What a Three-Part Tail, Groove and Loop Ask of a Small Binder

A tryptophan sits next to last in this target's chain, a broad, flat aromatic side chain beside a proline and a leucine, within reach of a binder's first helix. The target is a bacterial protein from Bacillales with a TetR-type helix-turn-helix domain, a family known for repressing transcription by binding DNA. The binder is a minibinder of 81 residues built from helices. Every structure and every ranking here comes out of a computer model, and no experiment has tested any of them.

Target sequence: MSPREDQQSRKQHILEAAAVLFAERGYYKTTTADVARAVGVTQPYVFHFFKSKEELYLAVLEQASKQIYYAFESVEARPEELKESLGLAFAKLLETHRNEILLVMMSYAIPEPAVREFTRQCFDVVYDRLKARFEQAGFPNPGNEASAFIGTGLVISLSESVGLSKLLPWC
Starting binder sequence: NDDDDDEDDRERRRRKIASFFNGETFAEYFRDNDALPDLIRELDEELADEDLTEEERKELEQKRAQVKTVYAFAQLLYQQQ

Structure prediction before any mutation:
């Protein structure tokens, strides 16, 4: 393993531990010292990769937003199956990357300017891409379809984050 | 065996999630469901606790904002029908 690949693996391990702690304790109750302790490294070691809690949190969000984007990009479906196929891709991410996905989906409520701006950009990119896909598939109101799709994802994410299963129609 | 049952359960959940995106307007589901208003009231009660730390208060305020946003979004989509 090359030094670059080894460093990237260590950075990824920090990101994974951070996602767990941020999801369990929240943004405000989590510190970089907590993350260092969870990984079994020193806080200066974490600081080598991330200069602040905010930078660490944004890195977790950035990775999660890319996972959603690429998962949706790999969906190939006929128009009548498109929404369900995109939904299946999201459901799969909730199984494999639950903490990261829930964090990016629910971070719009964090008021710090950098987090708010990054979260806005994440939703803006996903909205524009969904709208374009629905337009190309021939939906008459692709903006409304994109909004409804995102809203459904928000309900699912909220239900998962707070453990309120009655928000979902099959419960 | 347990592995087969676990995969069957995950597949059923994935299909239910996927069909939610496809089958039903978001707003109609919440029209007769008080879950979100009830959750907002519960969070307001928790926020009244004078013994909250600043971090605890901020986490509860974030959660309340999350719930209010979802509720407002559902109401907006309902009005578009």
């Amino acid at each position: 393993m090359s030094p670059r690949e080894d460093q990237q693996s260590r950075k990824q391990h920090i990101l994974e531990a951070a996602a767990v702690l941020f999801a369990e304790r929240g943004y405000y109750k989590t510190t970089t010292a907590d993350v260092a302790r969870a990984v079994g490294v020193t806080q200066p070691y974490v600081f080598h990769f991330f200069k602040s809690k905010e930078e660490l949190y944004l890195a977790v969000l950035e990775q999660a937003s890319k996972q959603i984007y690429y998962a949706f990009e790999s969906v190939e479906a006929r128009p009548e199956e498109l929404k369900e196929s995109l939904g299946l891709a999201f459901a799969k991410l909730l199984e494999t990357h639950r903490n990261e996905i829930l964090l990016v989906m629910m971070s719009y409520a964090i008021p710090e300017p950098a987090v708010r701006e990054f979260t806005r950009q994440c939703f803006d990119v996903v909205y524009d891409r969904l709208k374009a896909r629905f337009e190309q598939a021939g939906f008459p109101n692709p903006g409304n379809e994109a909004s409804a799709f995102i809203g459904t994802g928000l309900v699912i994410s909220l239900s998962e984050s707070v453990g309120l299963s009655k928000l979902l129609p099959w419960c | 065996n347990d592995d087969d049952d676990d995969e069957d359960d995950r597949e059923r959940r994935r299909r239910k999630i996927a069909s939610f995106f496809n089958g039903e307007t978001f707003a109609e589901y919440f029209r007769d469901n008080d879950a979100l208003p009830d959750l907002i009231r519960e969070l307001d009660e928790e926020l009244a606790d004078e013994d909250l730390t600043e971090e605890e208060r901020k986490e509860l305020e974030q959660k309340r904002a999350q719930v209010k946003t979802v509720y407002a979004f559902a109401q907006l989509l309902y009005q578009q029908q």

That tryptophan is W170. With L168 and P169 it forms the tail patch. Next to it, helices supply a greasy groove lined by G87, F90, A91, F149, T152 and I156. Farther off, G26, Y27, Y28 and K29 form one edge, and M106, Y108 and A109 another. The binder's helix 1 faces the groove and tail, helices 2 and 3 face the stretch from K166 to P169, and helix 4 spans the two edges. Each candidate below changes the current lead, which at first is the starting binder.

What happens with F21Y in the middle of helix 1, L39V in helix 3 and Q66H in helix 4? The candidate is a far poorer predicted binder, and the lead stays. In the lead, F21 fills the groove against F90, F149 and I156, L39 makes only marginal contact, and the Q66 side chain hydrogen-bonds to the backbone of M106. The model places this variant too unreliably to read its new contacts. One possible reason is that tyrosine brings a polar hydroxyl into a mostly nonpolar pocket, but the three swaps are not separated.

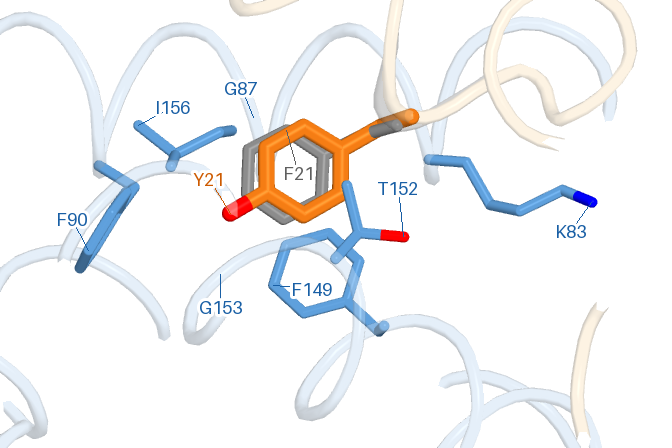
F21Y, with the old side chain in gray, the new one in orange and target residues including F90, F149 and I156 in blue. Dashes in these pictures mark polar contacts in a single prediction; only those that persist from model to model count as bonds in the text.

Does Y29F in helix 2, together with T69V in helix 4, matter? By the score the two designs are about level, so the lead is kept. Y29 hydrogen-bonds through its side chain to the backbone of K166 and L168; F29 cannot, yet it still rests on L167, L168 and P169. V69 keeps the contact with Y108 that T69 had. The aromatic ring may supply most of what is useful at position 29.

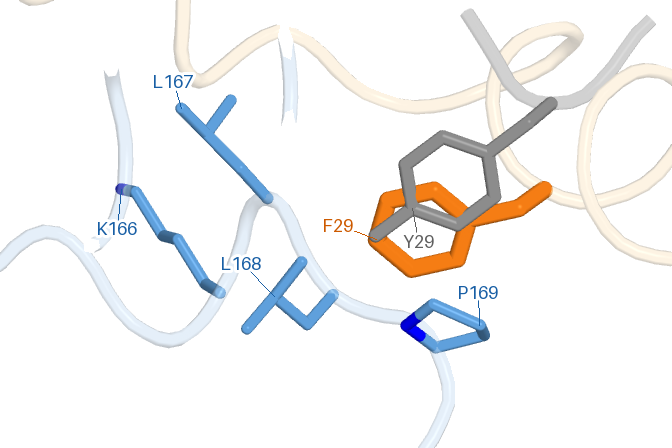
Y29F beside target residues K166, L167, L168 and P169.

Now take I17V in helix 1 with Q66I and T69I in helix 4. How does this greasier trio fare? It is inferior by the score, and the lead does not change. I17 had touched A91 and W170, Q66 had bonded to the M106 backbone, and T69 had met Y108; the variant's own pose is too uncertain to compare. Isoleucine's side chain cannot hydrogen-bond, which may cost something at position 66, though any of the three could be responsible.

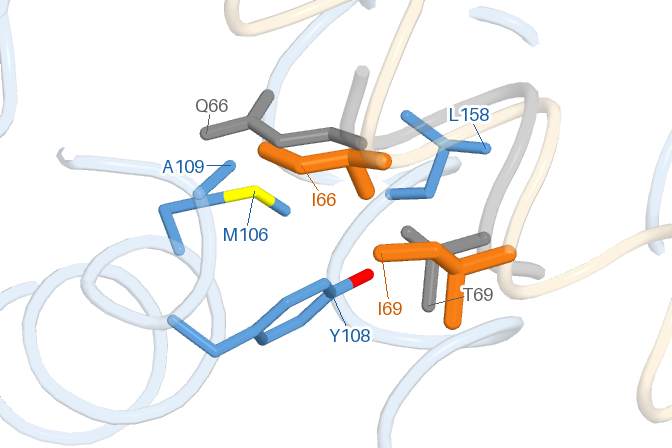
Q66I and T69I near target residues M106, Y108, A109 and L158.

What of F26H at the start of helix 2, with K58I and Q80F along helix 4? The modelled interaction gets weaker, and the candidate is set aside. F26 had lain against G151, T152 and V155, while H26 holds no lasting contact. I58 still meets Y28, and F80 gains nothing steady. E59 also loses its contact with G26 and its bond to the Y27 backbone. A more polar ring is probably a poor substitute in a nonpolar spot, though the swaps came together.

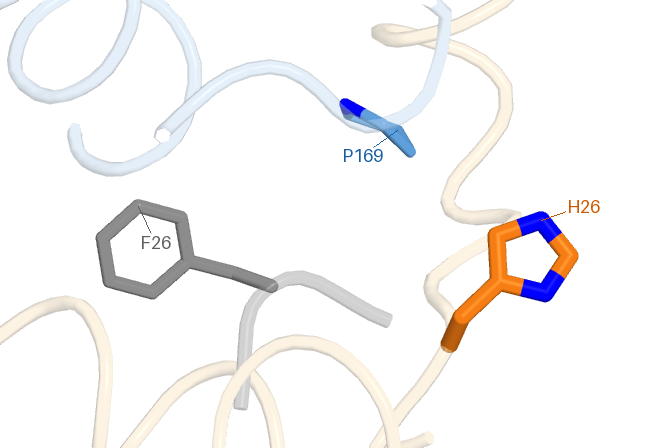
F26H near target residue P169, with the old binder laid onto the new pose.

Can D2I near the start of helix 1, K16R farther along it and L76Y in helix 4 change anything? Yes: the candidate is a better predicted binder and becomes the current lead. The contacts offer little explanation. R16 touches W170 just as K16 did, and positions 2 and 76 have no steady target contact before or after. The gain belongs to the set, for reasons the interface does not show.

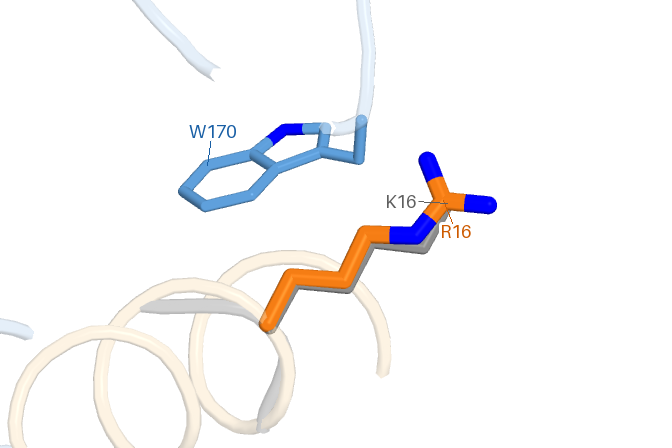
K16R beside target residue W170.

With those three swaps in place, what does F20P in helix 1 do, alongside K58R in helix 4? This one is expected to be a much weaker binder, and it is not adopted. F20 had spread over T152, I156, L168, P169 and W170; P20 keeps only T152 and W170. R58 still meets Y28. Proline is small and tends to disrupt helices, so it is the likelier culprit, though K58R is not tested alone.

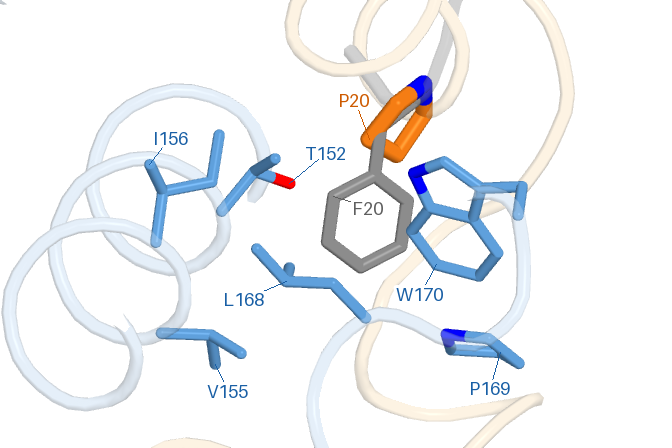
F20P among target residues T152, V155, I156, L168, P169 and W170.

What if a charge is reversed in helix 1 with R14E, while L39F enters helix 3 and L77R enters helix 4? The score barely moves, and the lead remains as it was. R14 had a salt bridge with the target's E95; E14 forms one with K92 instead, but now sits near E95, a like charge. F39 adds V162 to its contact with L164, and R77 gives up S147 but hydrogen-bonds to N144. With both charges present on the target here, either sign may find a partner.

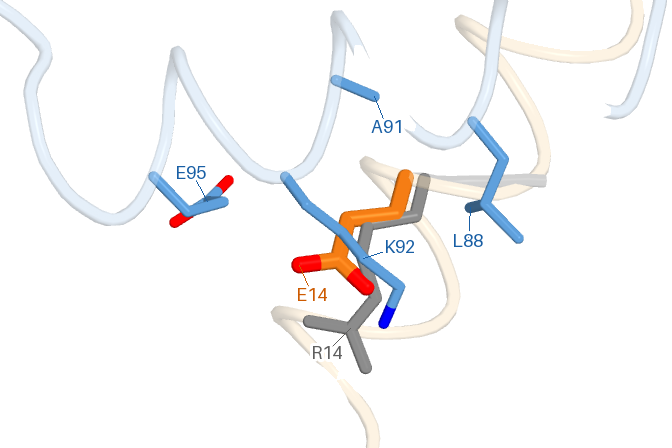
R14E near target residues L88, A91, K92 and E95.

How does the lead take I17W in helix 1, F26I in helix 2 and E59W in helix 4? Badly: it is far inferior by the score, and the lead holds. I17 had touched A91 and W170, F26 had covered G151, T152 and V155, and the E59 side chain had bonded to the backbone of Y27, Y28 and K29. No trustworthy pose replaces these. Tryptophan lacks glutamate's charge and is much larger, a plausible problem at 59, but the blame cannot be divided.

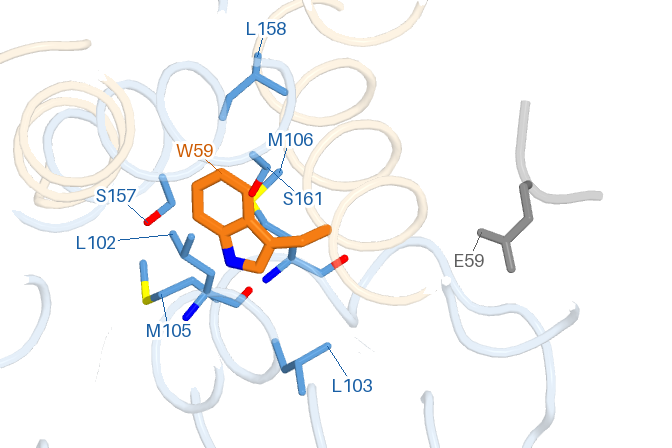
E59W, laid onto the earlier design's pose, with target residues including L102, M105, M106 and L158.

Would I17H in helix 1, Y29M in helix 2 and E59L in helix 4 do better? No, the modelled interaction gets much weaker, and the candidate is dropped. The lead's I17 meets A91 and W170, its Y29 touches L167, L168 and P169, and its E59 bonds to the loop's backbone. The variant's placement is again unreliable. Leucine has no polar group with which to replace E59's hydrogen bonds, a likely but unproven part of the loss.

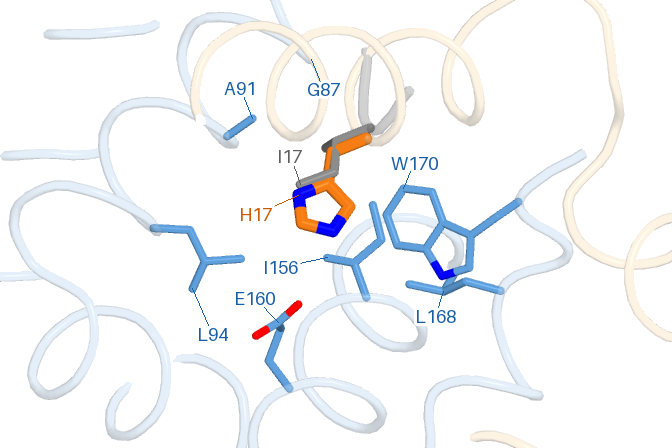
I17H near target residues including G87, A91, I156, L168 and W170.

Back at position 20 in helix 1, what follows from F20L, paired with T25N in the loop after that helix? This is a better predicted binder, and it takes over as the current lead. L20 gives up T152 but keeps I156, L168, P169 and W170. Nearby, I17 gains I156 and F26 gains P169, while Y29 loses L167. Position 25 has no steady contact in either version. A smaller greasy side chain may suit this patch, though T25N shares the credit.

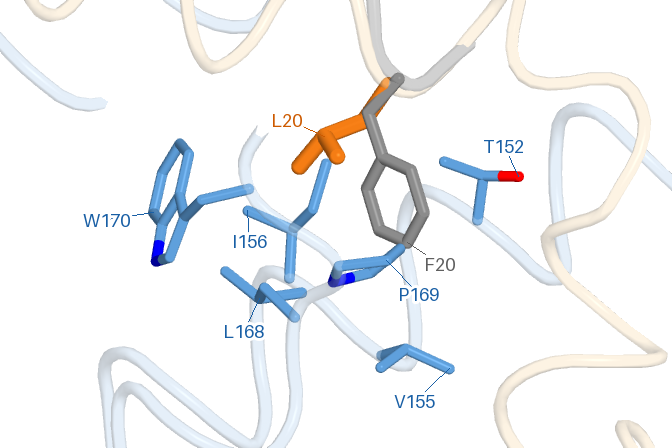
F20L among target residues T152, V155, I156, L168, P169 and W170.

What do larger side chains do in R15W and A18H, both in helix 1, with T69Y in helix 4? The candidate is expected to be a far weaker binder, and the lead stands. A18 had rested on G87 and L88; H18 loses G87 while gaining contact and a hydrogen bond with E84. R14 loses its packing against A91, K92 and E95. W15 finds no steady partner, and Y69 keeps Y108. Histidine's bulk may be the trouble at 18, but the other swaps are also candidates for blame.

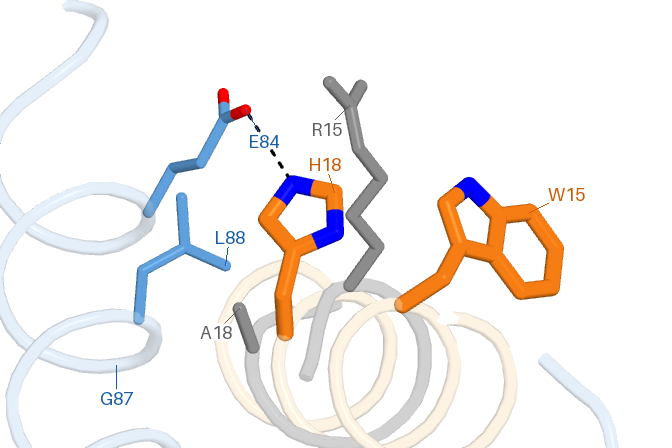
A18H and R15W near target residues E84, G87 and L88.

Next come R16S in helix 1, F30Y in helix 2 and A35I in helix 3. Does shrinking one side chain and enlarging two others help? It does: the candidate is superior by the score and becomes the new lead. S16 still touches W170. Y30 keeps V155 and L167 and adds a side-chain hydrogen bond to the L167 backbone. I35 keeps K166 and L167, while N33 loses its bond to the K166 backbone. Tyrosine's added polar group may help, but the three swaps share the result.

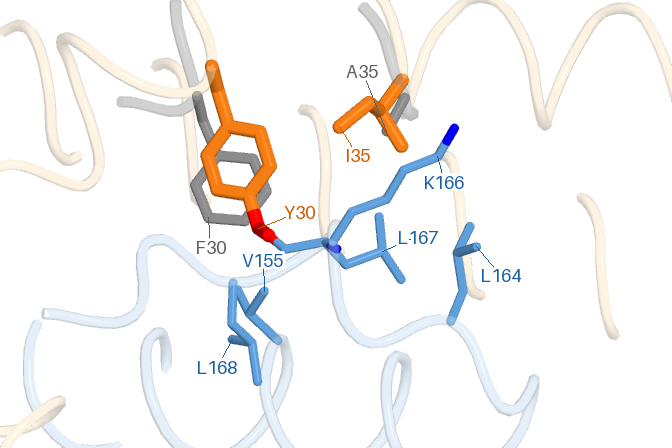
A35I and F30Y near target residues V155, L164, K166, L167 and L168.

Y29F returns in helix 2, this time with D32A in the same helix. Is the outcome still even? Not here: it is a poorer predicted binder, and the lead is unchanged. F29 keeps L168 and P169 but loses the side-chain bond to the K166 backbone. Elsewhere, I17 loses W170 and L20 loses P169. D32 touches nothing steadily, so its removal has no visible cost at the interface, yet it may still matter to the binder itself. The pair leaves that open.

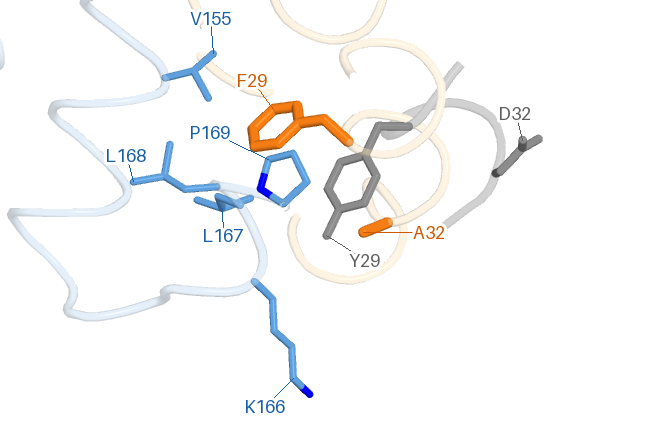
Y29F and D32A near target residues V155, K166, L167, L168 and P169.

What about D5L in helix 1, D38E in helix 3 and T69V in helix 4? The predicted ranking is essentially unchanged, and the lead stays. Positions 5 and 38 have no steady target contact in either version, and V69 meets Y108 as T69 did. F73 loses L154, and R13 comes near R98, a like charge. Threonine and valine are close in size, which may be why they seem interchangeable here.

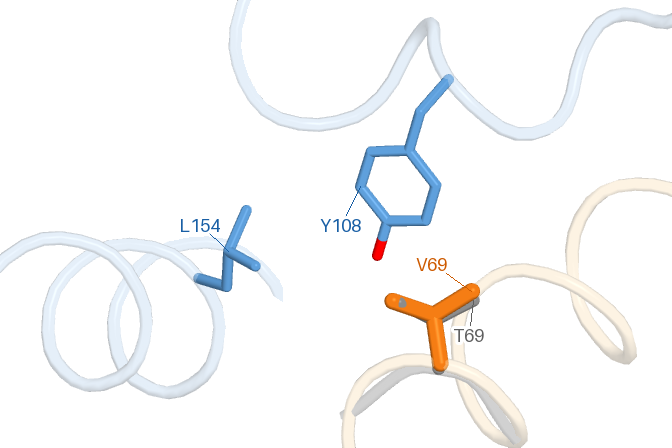
T69V near target residues Y108 and L154.

Can the groove take A18L and L20M in helix 1, with K58G in helix 4? The modelled interaction gets far weaker, so the swaps are not kept. L18 still touches G87 and L88. M20 gains T152 and V155 but gives up P169 and W170, and G58 scarcely reaches Y28. R14 also loses A91 and K92. Leucine is bulkier than alanine, and that may push at a tight place, but the swaps are not separated.

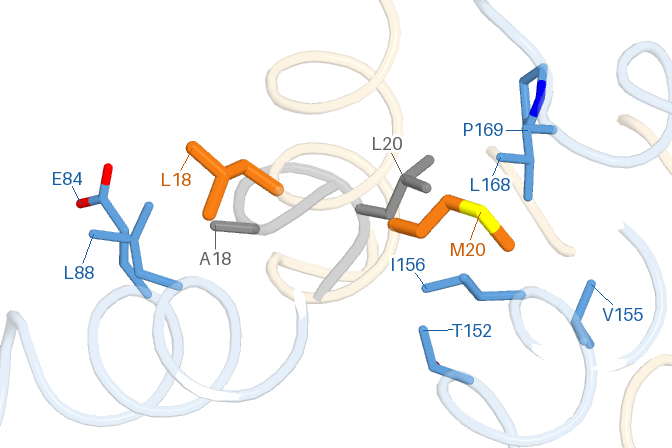
L20M and A18L near target residues including E84, L88, I156, L168 and P169.

What becomes of S16R in helix 1, D32A in helix 2 and E59A in helix 4? The candidate is inferior by the score, and the lead remains. R16 still meets W170. A59 touches only K29, without G26, Y28 or the hydrogen bonds to the loop's backbone. I17 loses I156, L20 loses L168 and F26 loses P169. Alanine is too small and nonpolar to do glutamate's work, a likely contributor, though D32A is present too.

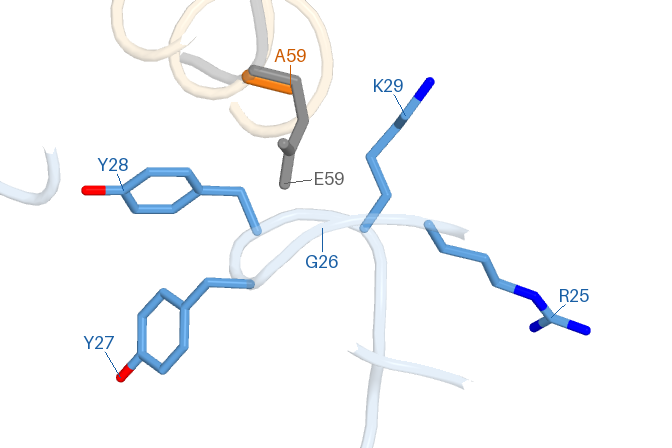
E59A near target residues R25, G26, Y27, Y28 and K29.

And S16R in helix 1 with Y29F in helix 2 and E56D in helix 4? It comes out about even by the score, and the current lead is retained. R16 keeps W170. F29 loses the bond to the K166 backbone but adds L167 to its contacts with L168 and P169. D56 forms a salt bridge with the target's K29, which E56 had only brushed. That opposite-charge pairing may offset a small loss elsewhere, but the total shows no clear gain.

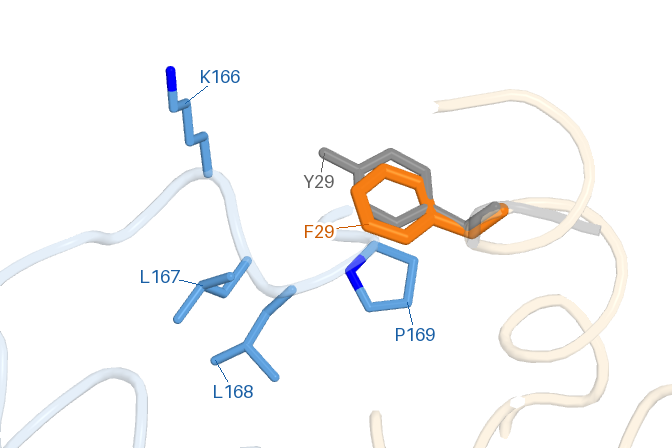
Y29F beside target residues K166, L167, L168 and P169.

The best design overall is therefore the lead set by R16S, F30Y and A35I. Compared with the starting binder, it carries D2I, K16S, F20L, T25N, F30Y, A35I and L76Y, and it is a far better predicted binder.

Final binder sequence: NIDDDDEDDRERRRRSIASLFNGENFAEYYRDNDILPDLIRELDEELADEDLTEEERKELEQKRAQVKTVYAFAQYLYQQQ

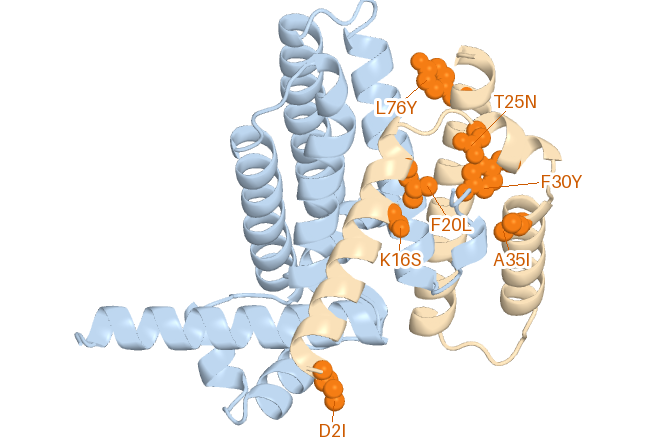
The whole final complex, with the target in pale blue, the binder in pale orange and the side chains that differ from the start as orange spheres.

What, then, does this target want from a binder? At the tail and groove, the predictions favor greasy side chains of fitting size. Leucine at 20 sits in the best design, over I156, L168, P169 and W170, while proline and methionine there appear only in far poorer candidates. Phenylalanine at 21 and 26 and isoleucine at 17 are the safe choices, since every replacement tried came in a losing set. Position 18 seems to want something small: histidine and leucine both arrived with large losses. Position 16 is forgiving, as lysine, arginine and serine all reach W170.

Along K166 to P169, the predictions favor an aromatic ring at 29. Phenylalanine held level twice and fell behind once, beside D32A, so the hydroxyl looks helpful at most. Tyrosine at 30 and isoleucine at 35 entered together in a better design. D32 is best left alone, as both candidates that lost it ranked lower, though neither isolates it.

On helix 4, the favored pattern is polar at two anchors: glutamate at 59 for the backbone of Y27, Y28 and K29, and glutamine at 66 for M106 and Y108. Their replacements all came in poorer candidates, never alone. Threonine or valine serves at 69 against Y108, while isoleucine and tyrosine appeared only in losing mixtures. At 14, either charge may do, given K92 and E95 side by side. The things to avoid are bulk at 18, proline at 20 and the loss of polar groups at 59 and 66, all held with the doubt that comes from swaps tested in company.